The target is mouse Ufm1-specific protease 1.

Target sequence: MTAALPSTLELLKDVHLGLPVPCHDPARLALLSGHYLYYHYGCDGLDDRGWGCGYRTLQTLCSWPGGQSSGVPGLPALQGALEAMGDKPPGFRGSRNWIGCVEASLCLEHFGGPQGRLCHLPRGVGLRGEEERLYSHFTTGGGPVMVGGDADAQSKALLGICEGPGSEVYVLILDPHYWGTPKNRCELQAAGWVGWQKVKSVFDSNSFYNLCFTRNL

Starting binder sequence: MDEYGKRRVAYLEQMDKLKDPDDMLDYFLKILKEAAGELTKDDFDFLLAKRDVIKEDYITGKNKDAQKIKDQLKNLIKQMMIFVKQQDRDLQ

Predicted starting complex, target first:
Amino acid sequence: MTAALPSTLELLKDVHLGLPVPCHDPARLALLSGHYLYYHYGCDGLDDRGWGCGYRTLQTLCSWPGGQSSGVPGLPALQGALEAMGDKPPGFRGSRNWIGCVEASLCLEHFGGPQGRLCHLPRGVGLRGEEERLYSHFTTGGGPVMVGGDADAQSKALLGICEGPGSEVYVLILDPHYWGTPKNRCELQAAGWVGWQKVKSVFDSNSFYNLCFTRNL
Amino acid sequence: MDEYGKRRVAYLEQMDKLKDPDDMLDYFLKILKEAAGELTKDDFDFLLAKRDVIKEDYITGKNKDAQKIKDQLKNLIKQMMIFVKQQDRDLQ
Repeated sequence: MTAALPSTLELLKDVHLGLPVPCHDPARLALLSGHYLYYHYGCDGLDDRGWGCGYRTLQTLCSWPGGQSSGVPGLPALQGALEAMGDKPPGFRGSRNWIGCVEASLCLEHFGGPQGRLCHLPRGVGLRGEEERLYSHFTTGGGPVMVGGDADAQSKALLGICEGPGSEVYVLILDPHYWGTPKNRCELQAAGWVGWQKVKSVFDSNSFYNLCFTRNL
Repeated sequence: MDEYGKRRVAYLEQMDKLKDPDDMLDYFLKILKEAAGELTKDDFDFLLAKRDVIKEDYITGKNKDAQKIKDQLKNLIKQMMIFVKQQDRDLQ
């Protein structure tokens, strides 16, 4: 696996700022409080395309609420912690194996960042049963929410929720799959790496999902 | 490592010893039932539903890979213990 790289990277902060809401004058709107850094593929020199989105989303969670990279563990440190907890066997550190919300919750507790809370979405309901929880979370000072499905490496973060046209619900998605060096928020927003998406476009009603909520203690 | 972490590791080690998917499925159901009083109804129902999907995939032939089944059930053990700890924390 790739050796550790220097930690002197500069990441964009709060990349959702300035993004228009999906409809004029929404009936409900809630956005995260606090600050975060946008972690994405390759942002520290490690090429993690295809397997790293769970780690990058977790790093974004760890950077909240201060929006600072100091104290955010690198991928080898996250993997090593999972080994030390007995969650993963020896040899996991340095591997290209992905992680999900379960591992993220354990790591948040281990490294002492924001308090994580693991929740689930059952099949057939999608996000519908958790909309009020998301509104409450964001209006009461909550941070980014990690989302992961059971069977894939499609981790991402939720930064907000709002009601759009026809009472349709939208969530603000932060997508860690970006490969490159983003110049500014506008570039990321224009290309869709951060943006509002309909809940039904993000959550397949035939799948199980886990969410990892973050809260400042 | 706290008591929940020690318990999680013990369950994972026991699951690692099992070779037959039927035994793996039965073992997870046994420990889930033992933990029922330490889980919310929603968390219990979710874990059971996930286990039942794994069982259905196995009996219908959609997935017969014993190692994949074990890995899925180990993930459920991890989720169960996180939920147990979360409920204990909530009740303080």

All structures and changes in binding below are computed predictions, unconfirmed by measurement.

## Mutant 1: positions 46 and 79

The binder's substitutions are phenylalanine 46 to tyrosine, in helix 3, and glutamine 79 to methionine, in helix 4. Phe46 rests against the target's His120, Pro122 and Phe208, and Gln79 against its Val102. Here the pair raises predicted binding and becomes the template, the design on which further substitutions are made. Tyr46 gives up Pro122, while Met79 adds the target's Leu118, perhaps burying more nonpolar surface.

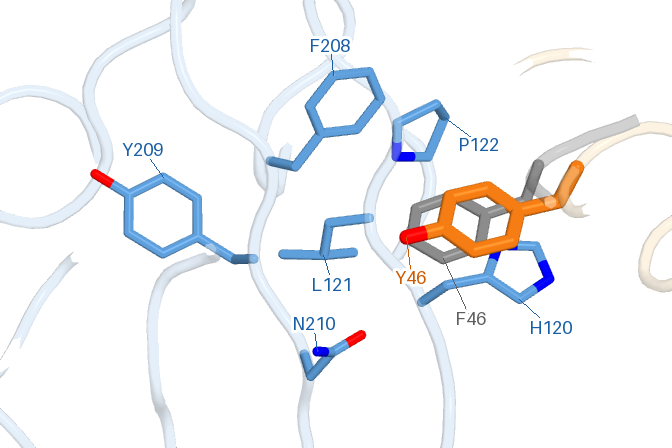
Phenylalanine 46 (gray) to tyrosine (orange), with the target's His120, Pro122 and Phe208 in blue. Dashes in these pictures mark polar contacts in a single prediction; only those that persist from model to model count as bonds in the text.

## Mutant 2: position 46

Tyrosine 46 to phenylalanine removes the hydroxyl from a ring touching the target's His120 and Phe208. Honestly, the prediction looks like a wash, so Tyr46 stays. Phe46 keeps both contacts and regains Pro122. The hydroxyl appears dispensable here, which points to Met79 as the source of the earlier gain.

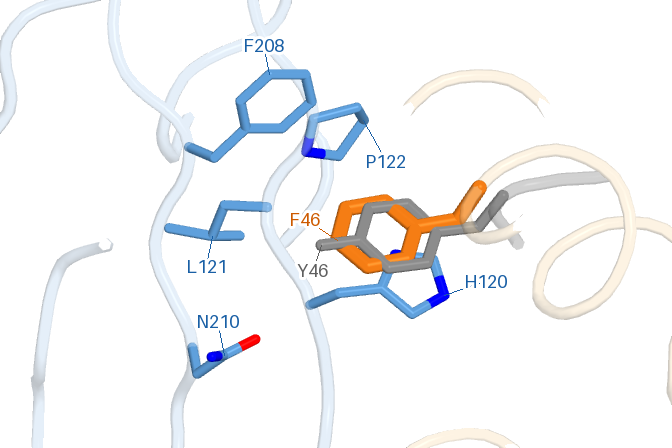
Tyrosine 46 to phenylalanine, beside the target's His120, Pro122 and Phe208.

## Mutant 3: positions 50 and 78

Lysine 50 to arginine accompanies lysine 78 to tyrosine. Lys50 forms a salt bridge with the target's Asp150 and touches its Phe208; Lys78 bridges to its Asp87, touches Val102 and lies near the like-charged Lys88. On assessment, this binder is predicted to fall far below the template. Arg50 preserves its contacts, whereas Tyr78 loses the salt bridge and reaches the target's Leu106. The ring may crowd this site, though neither substitution is tested alone.

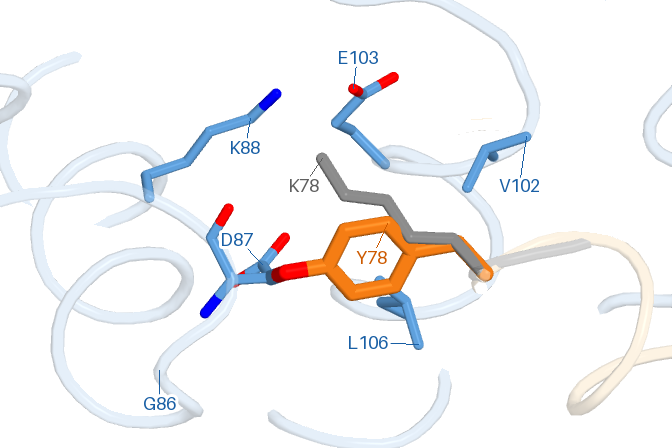
Lysine 78 to tyrosine, among the target's Asp87, Lys88, Val102 and Leu106.

## Mutant 4: position 46

Tyrosine 46 to asparagine removes the ring lying against the target's His120 and Phe208. Versus the template, this mutant is expected to bind about equally well. Asn46 touches only His120, and the binder's Lys50 loses its salt bridge. New packing of Lys50 and Met79 against the target's His120 may compensate.

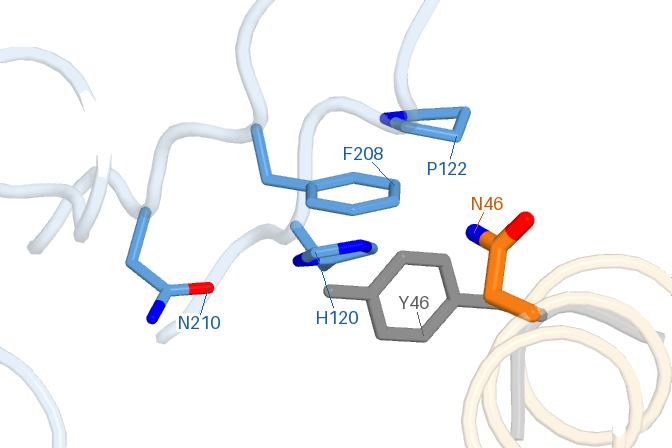
Tyrosine 46 to asparagine, near the target's His120 and Phe208.

## Mutant 5: positions 42 and 79

Aspartate 42 to serine, in helix 3, comes with methionine 79 to glutamine. Asp42 only grazes the target's His120, while Met79 contacts its Val102 and Leu118. The change seems to help predicted binding, and this becomes the template. Ser42 also just grazes His120; Gln79 keeps both of methionine's contacts and hydrogen-bonds to the target's Asn210. That bond, absent from the starting design, may contribute, but the credit cannot be divided.

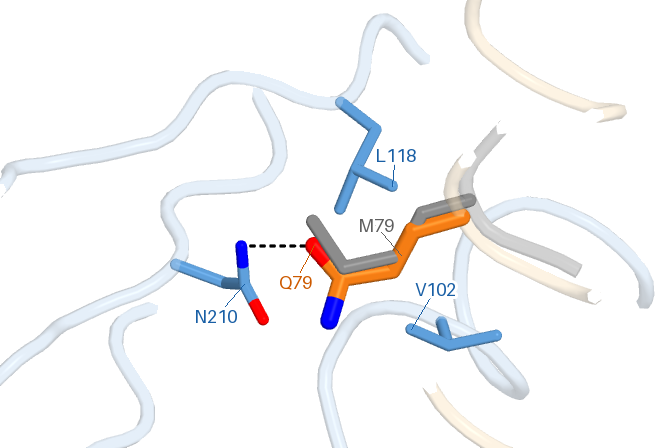
Methionine 79 to glutamine, with the target's Val102, Leu118 and Asn210.

## Mutant 6: positions 12 and 75

Leucine 12 to lysine, in helix 1, joins asparagine 75 to histidine, in helix 4. The old residues lightly brush the target's Gly86 and Val102, respectively. Here the substitutions lower modelled binding. Lys12 hydrogen-bonds to the target's backbone at Gly86 and Asp87, and His75 settles against its Val102. However, the binder's Lys78 loses its bond to that backbone and Gln79 leaves the target's Leu118, so the new contacts may displace more useful ones.

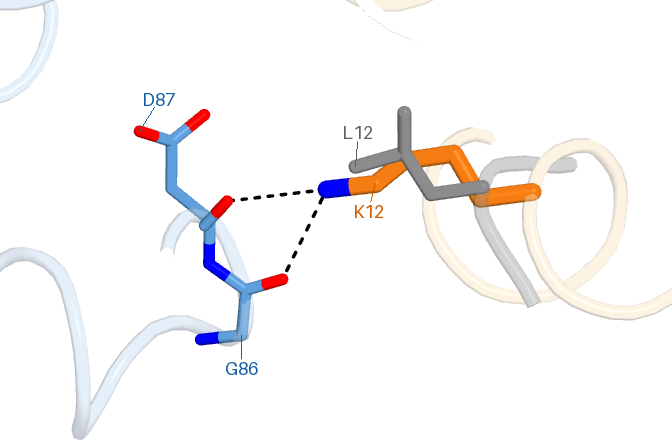
Leucine 12 to lysine, beside the target's Gly86 and Asp87.

## Mutant 7: positions 9 and 43

Next come valine 9 to asparagine and aspartate 43 to serine. Val9 lies against the target's Gly86, and Asp43 hydrogen-bonds to its His120. Frankly, the prediction looks like a step backward. Both contacts survive, and Asn9 adds a bond to the target's Met85 backbone. The binder's Gln79 again leaves the target's Leu118, which may matter, but the contacts offer no clear explanation.

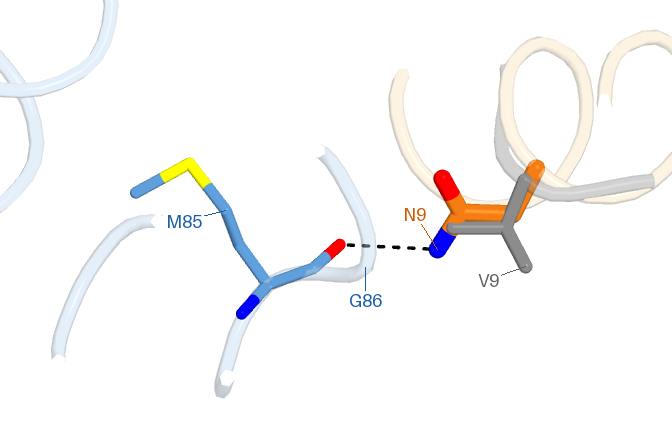
Valine 9 to asparagine, next to the target's Met85 and Gly86.

## Mutant 8: positions 9 and 82

Valine 9 to tyrosine is combined with isoleucine 82 to asparagine. Val9 touches the target's Gly86, and Ile82, in helix 4, nestles among its Val102, Leu106 and Leu118. Assessed by computation, the binder badly underperforms the template. It cannot be placed reliably, so its contacts are unknown. Burying a polar amide in a hydrophobic patch is plausibly costly, although the bulk of Tyr9 could also be responsible.

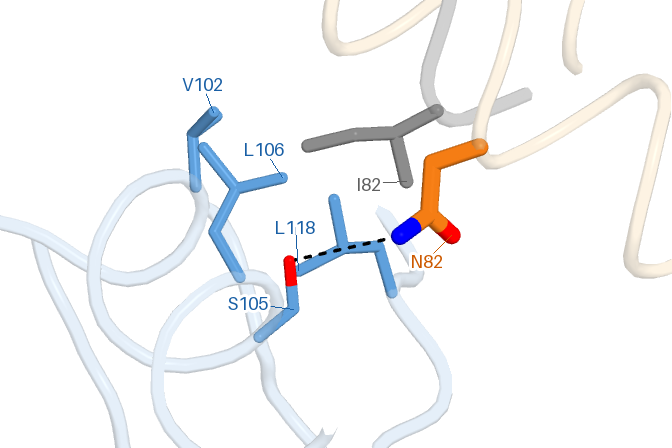
Isoleucine 82 to asparagine, with the target's Val102, Leu106 and Leu118.

## Mutant 9: position 78

Lysine 78 to serine shortens a side chain that pairs with the target's Asp87, touches its Val102 and approaches its Lys88. Versus the template, this is predicted to be a much stronger binder, and it becomes the new template. Ser78 hydrogen-bonds to Asp87, while the binder's Ser42, Ala49 and Asn75 gain contacts with the target's His120, Phe208 and Val102, respectively. Relief of charge repulsion may help, but tyrosine also removes the charge, so small size probably matters too.

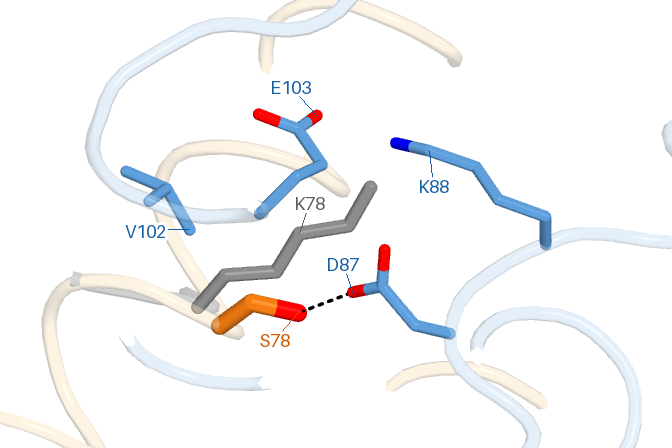
Lysine 78 to serine, among the target's Asp87, Lys88 and Val102.

## Mutant 10: positions 75 and 83

Asparagine 75 to histidine now accompanies phenylalanine 83 to methionine, also in helix 4. Asn75 touches the target's Val102 and hydrogen-bonds to its Glu103; Phe83 covers its Leu118 and His120. The change seems to hurt predicted binding. His75 lacks the Glu103 bond and Met83 misses Leu118, and either loss could account for the decline.

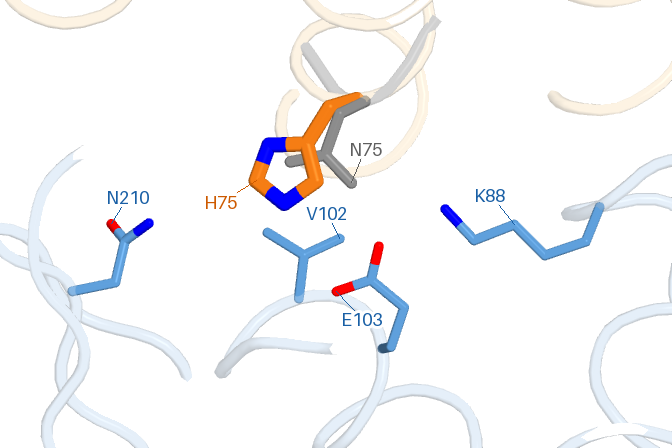
Asparagine 75 to histidine, near the target's Val102 and Glu103.

## Mutant 11: position 83

Phenylalanine 83 to tryptophan enlarges the ring over the target's Leu118 and His120. Here the substitution keeps computed binding steady. Trp83 retains both contacts, reaches the target's Cys119 and hydrogen-bonds to its Leu118 backbone. There seems to be room for a larger aromatic, though no clear reward.

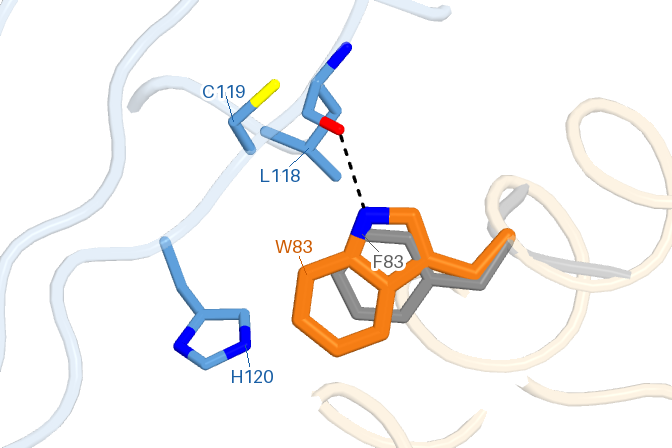
Phenylalanine 83 to tryptophan, against the target's Leu118, Cys119 and His120.

## Mutant 12: positions 3 and 42

Glutamate 3 to lysine is paired with serine 42 to aspartate. Glu3, in helix 1, has no lasting target contact, whereas Ser42 now hydrogen-bonds to the target's His120 through backbone and side chain. Honestly, the modelled result looks like a draw. Lys3 stays unengaged, and Asp42 loses those bonds. A new salt bridge from the binder's Arg89 to the target's Glu109 may offset the loss.

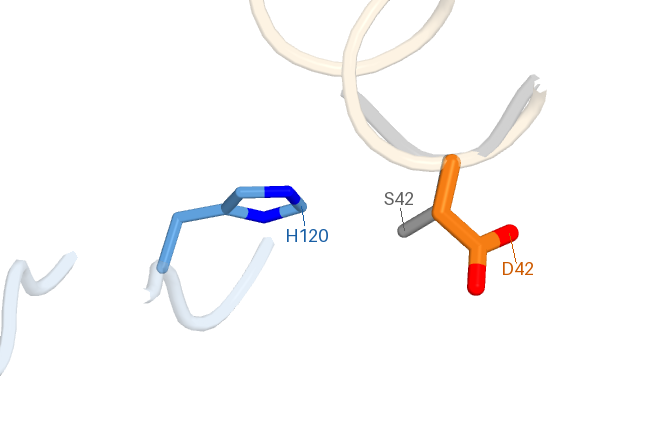
Serine 42 to aspartate, beside the target's His120.

## Mutant 13: position 8

Arginine 8 to methionine replaces a helix 1 residue that hydrogen-bonds to the target's Met85 backbone. On assessment, the binder is expected to perform like the template. Met8 leans on the target's Asp87 instead, suggesting that the original bond is not essential.

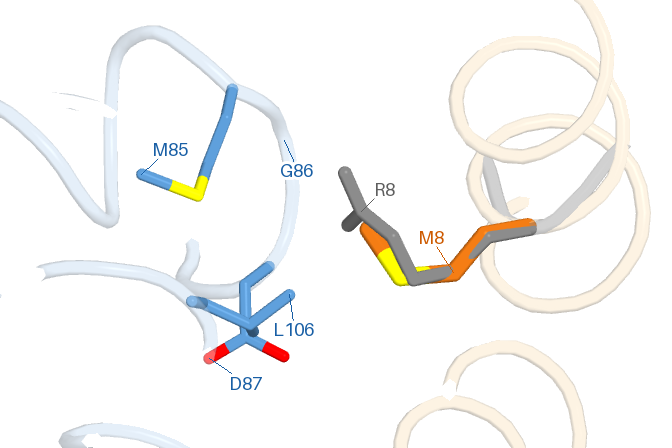
Arginine 8 to methionine, with the target's Met85, Gly86 and Asp87.

## Mutant 14: positions 42 and 46

Serine 42 to histidine comes with tyrosine 46 to glutamine. Ser42 bonds to the target's His120; Tyr46 touches its His120 and Phe208 and now bonds to its Asn210. Versus the template, this mutant is predicted to bind far more weakly. Both new residues contact the target's His120 and Pro122, but Gln46 loses Phe208 and Asn210, and the binder's Asp43, Asn75 and Gln79 also shed contacts. Since Asn46 is tolerated in an earlier template, losing the ring may not be the whole cause; His42 could be disturbing the fit.

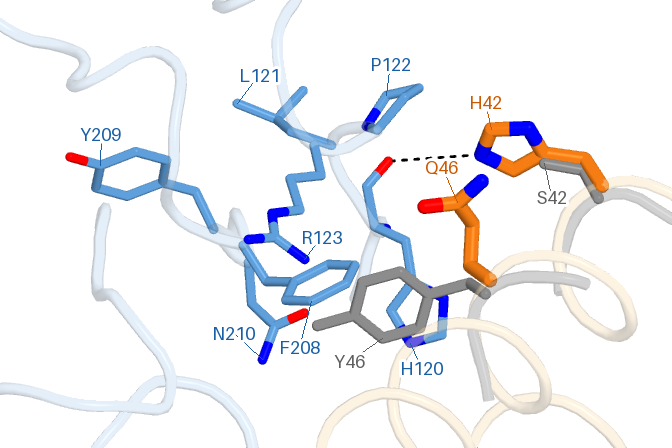
Tyrosine 46 to glutamine and serine 42 to histidine, around the target's His120, Pro122, Phe208 and Asn210.

## Mutant 15: positions 1 and 46

Methionine 1 to leucine joins tyrosine 46 to phenylalanine. Met1, in the opening loop, skims the target's Met85, while Tyr46 meets its His120, Phe208 and Asn210. The change seems to do little to predicted binding. Leu1 rests on Met85, and Phe46 trades the Asn210 bond for the target's Pro122. Again the hydroxyl appears optional.

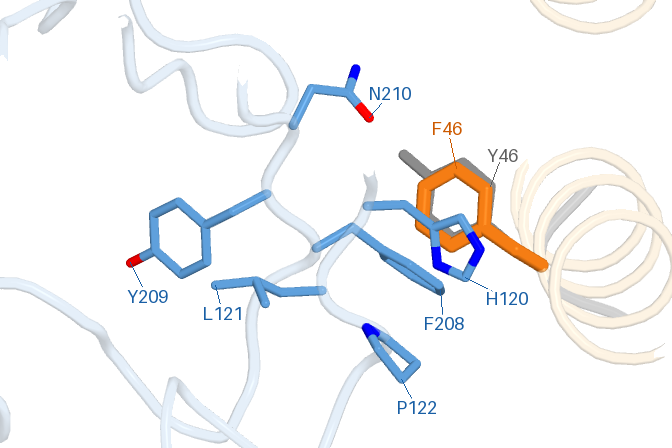
Tyrosine 46 to phenylalanine, with the target's His120, Pro122, Phe208 and Asn210.

## Mutant 16: position 75

Asparagine 75 to valine removes an amide that touches the target's Val102 and bonds to its Glu103. Here the substitution leaves modelled binding about level. Val75 keeps only Val102, while the binder's Arg89 pairs with the target's Glu109. The Glu103 bond thus looks replaceable, so mutant 10 may instead suffer from histidine's bulk or from Met83.

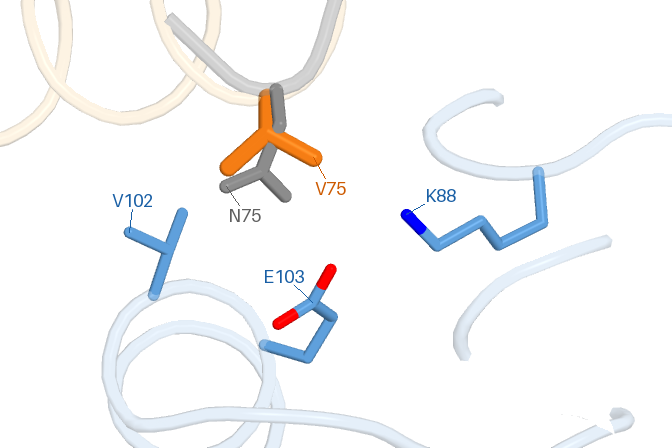
Asparagine 75 to valine, near the target's Lys88, Val102 and Glu103.

## What the target wants

The best design overall is mutant 9, which differs from the start at Ser42, Tyr46 and Ser78 and is predicted to bind far better.

Final binder sequence: MDEYGKRRVAYLEQMDKLKDPDDMLDYFLKILKEAAGELTKSDFDYLLAKRDVIKEDYITGKNKDAQKIKDQLKNLISQMMIFVKQQDRDLQ

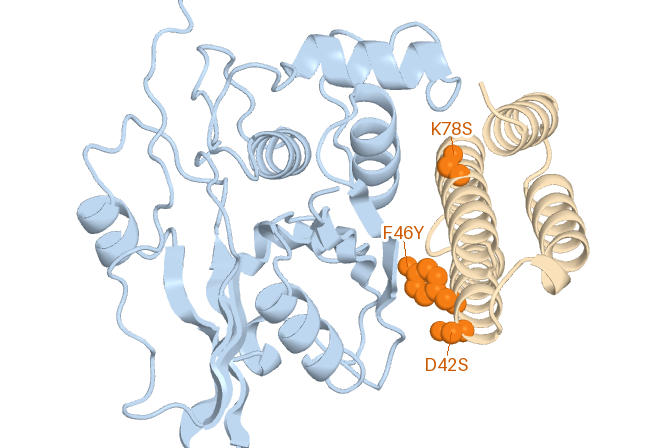
The final complex, with the target pale blue, the binder pale orange and side chains that differ from the start as orange spheres.

The predictions favor an interface carried by binder helices 3 and 4. On helix 4, they favor hydrophobic Ile82 against the target's Val102, Leu106 and Leu118, and an aromatic at position 83 over its Leu118 and His120. The clearest preference is for small, neutral serine at position 78, facing the target's Asp87. Position 79 accepts glutamine or methionine, apparently best when it reaches the target's Leu118. The binder's Lys85 and Asp90 form salt bridges with the target's Glu109 and Arg117, and Gln86 bonds to its Leu118 backbone, though these positions go untested.

On helix 3, the favored design offers the target's His120 short polar partners at positions 42 and 43, and surrounds its Phe208 with Tyr46, Ala49, Lys50 and Val53. Position 46 also tolerates phenylalanine or asparagine.

The predictions caution against a polar residue at binder position 82, a bulky ring at 78, histidine at 42 or 75, and methionine at 83, although each warning rests on paired substitutions. Extra contacts alone do not ensure better predicted binding, particularly when existing packing on the target's Val102 or Leu118 is lost.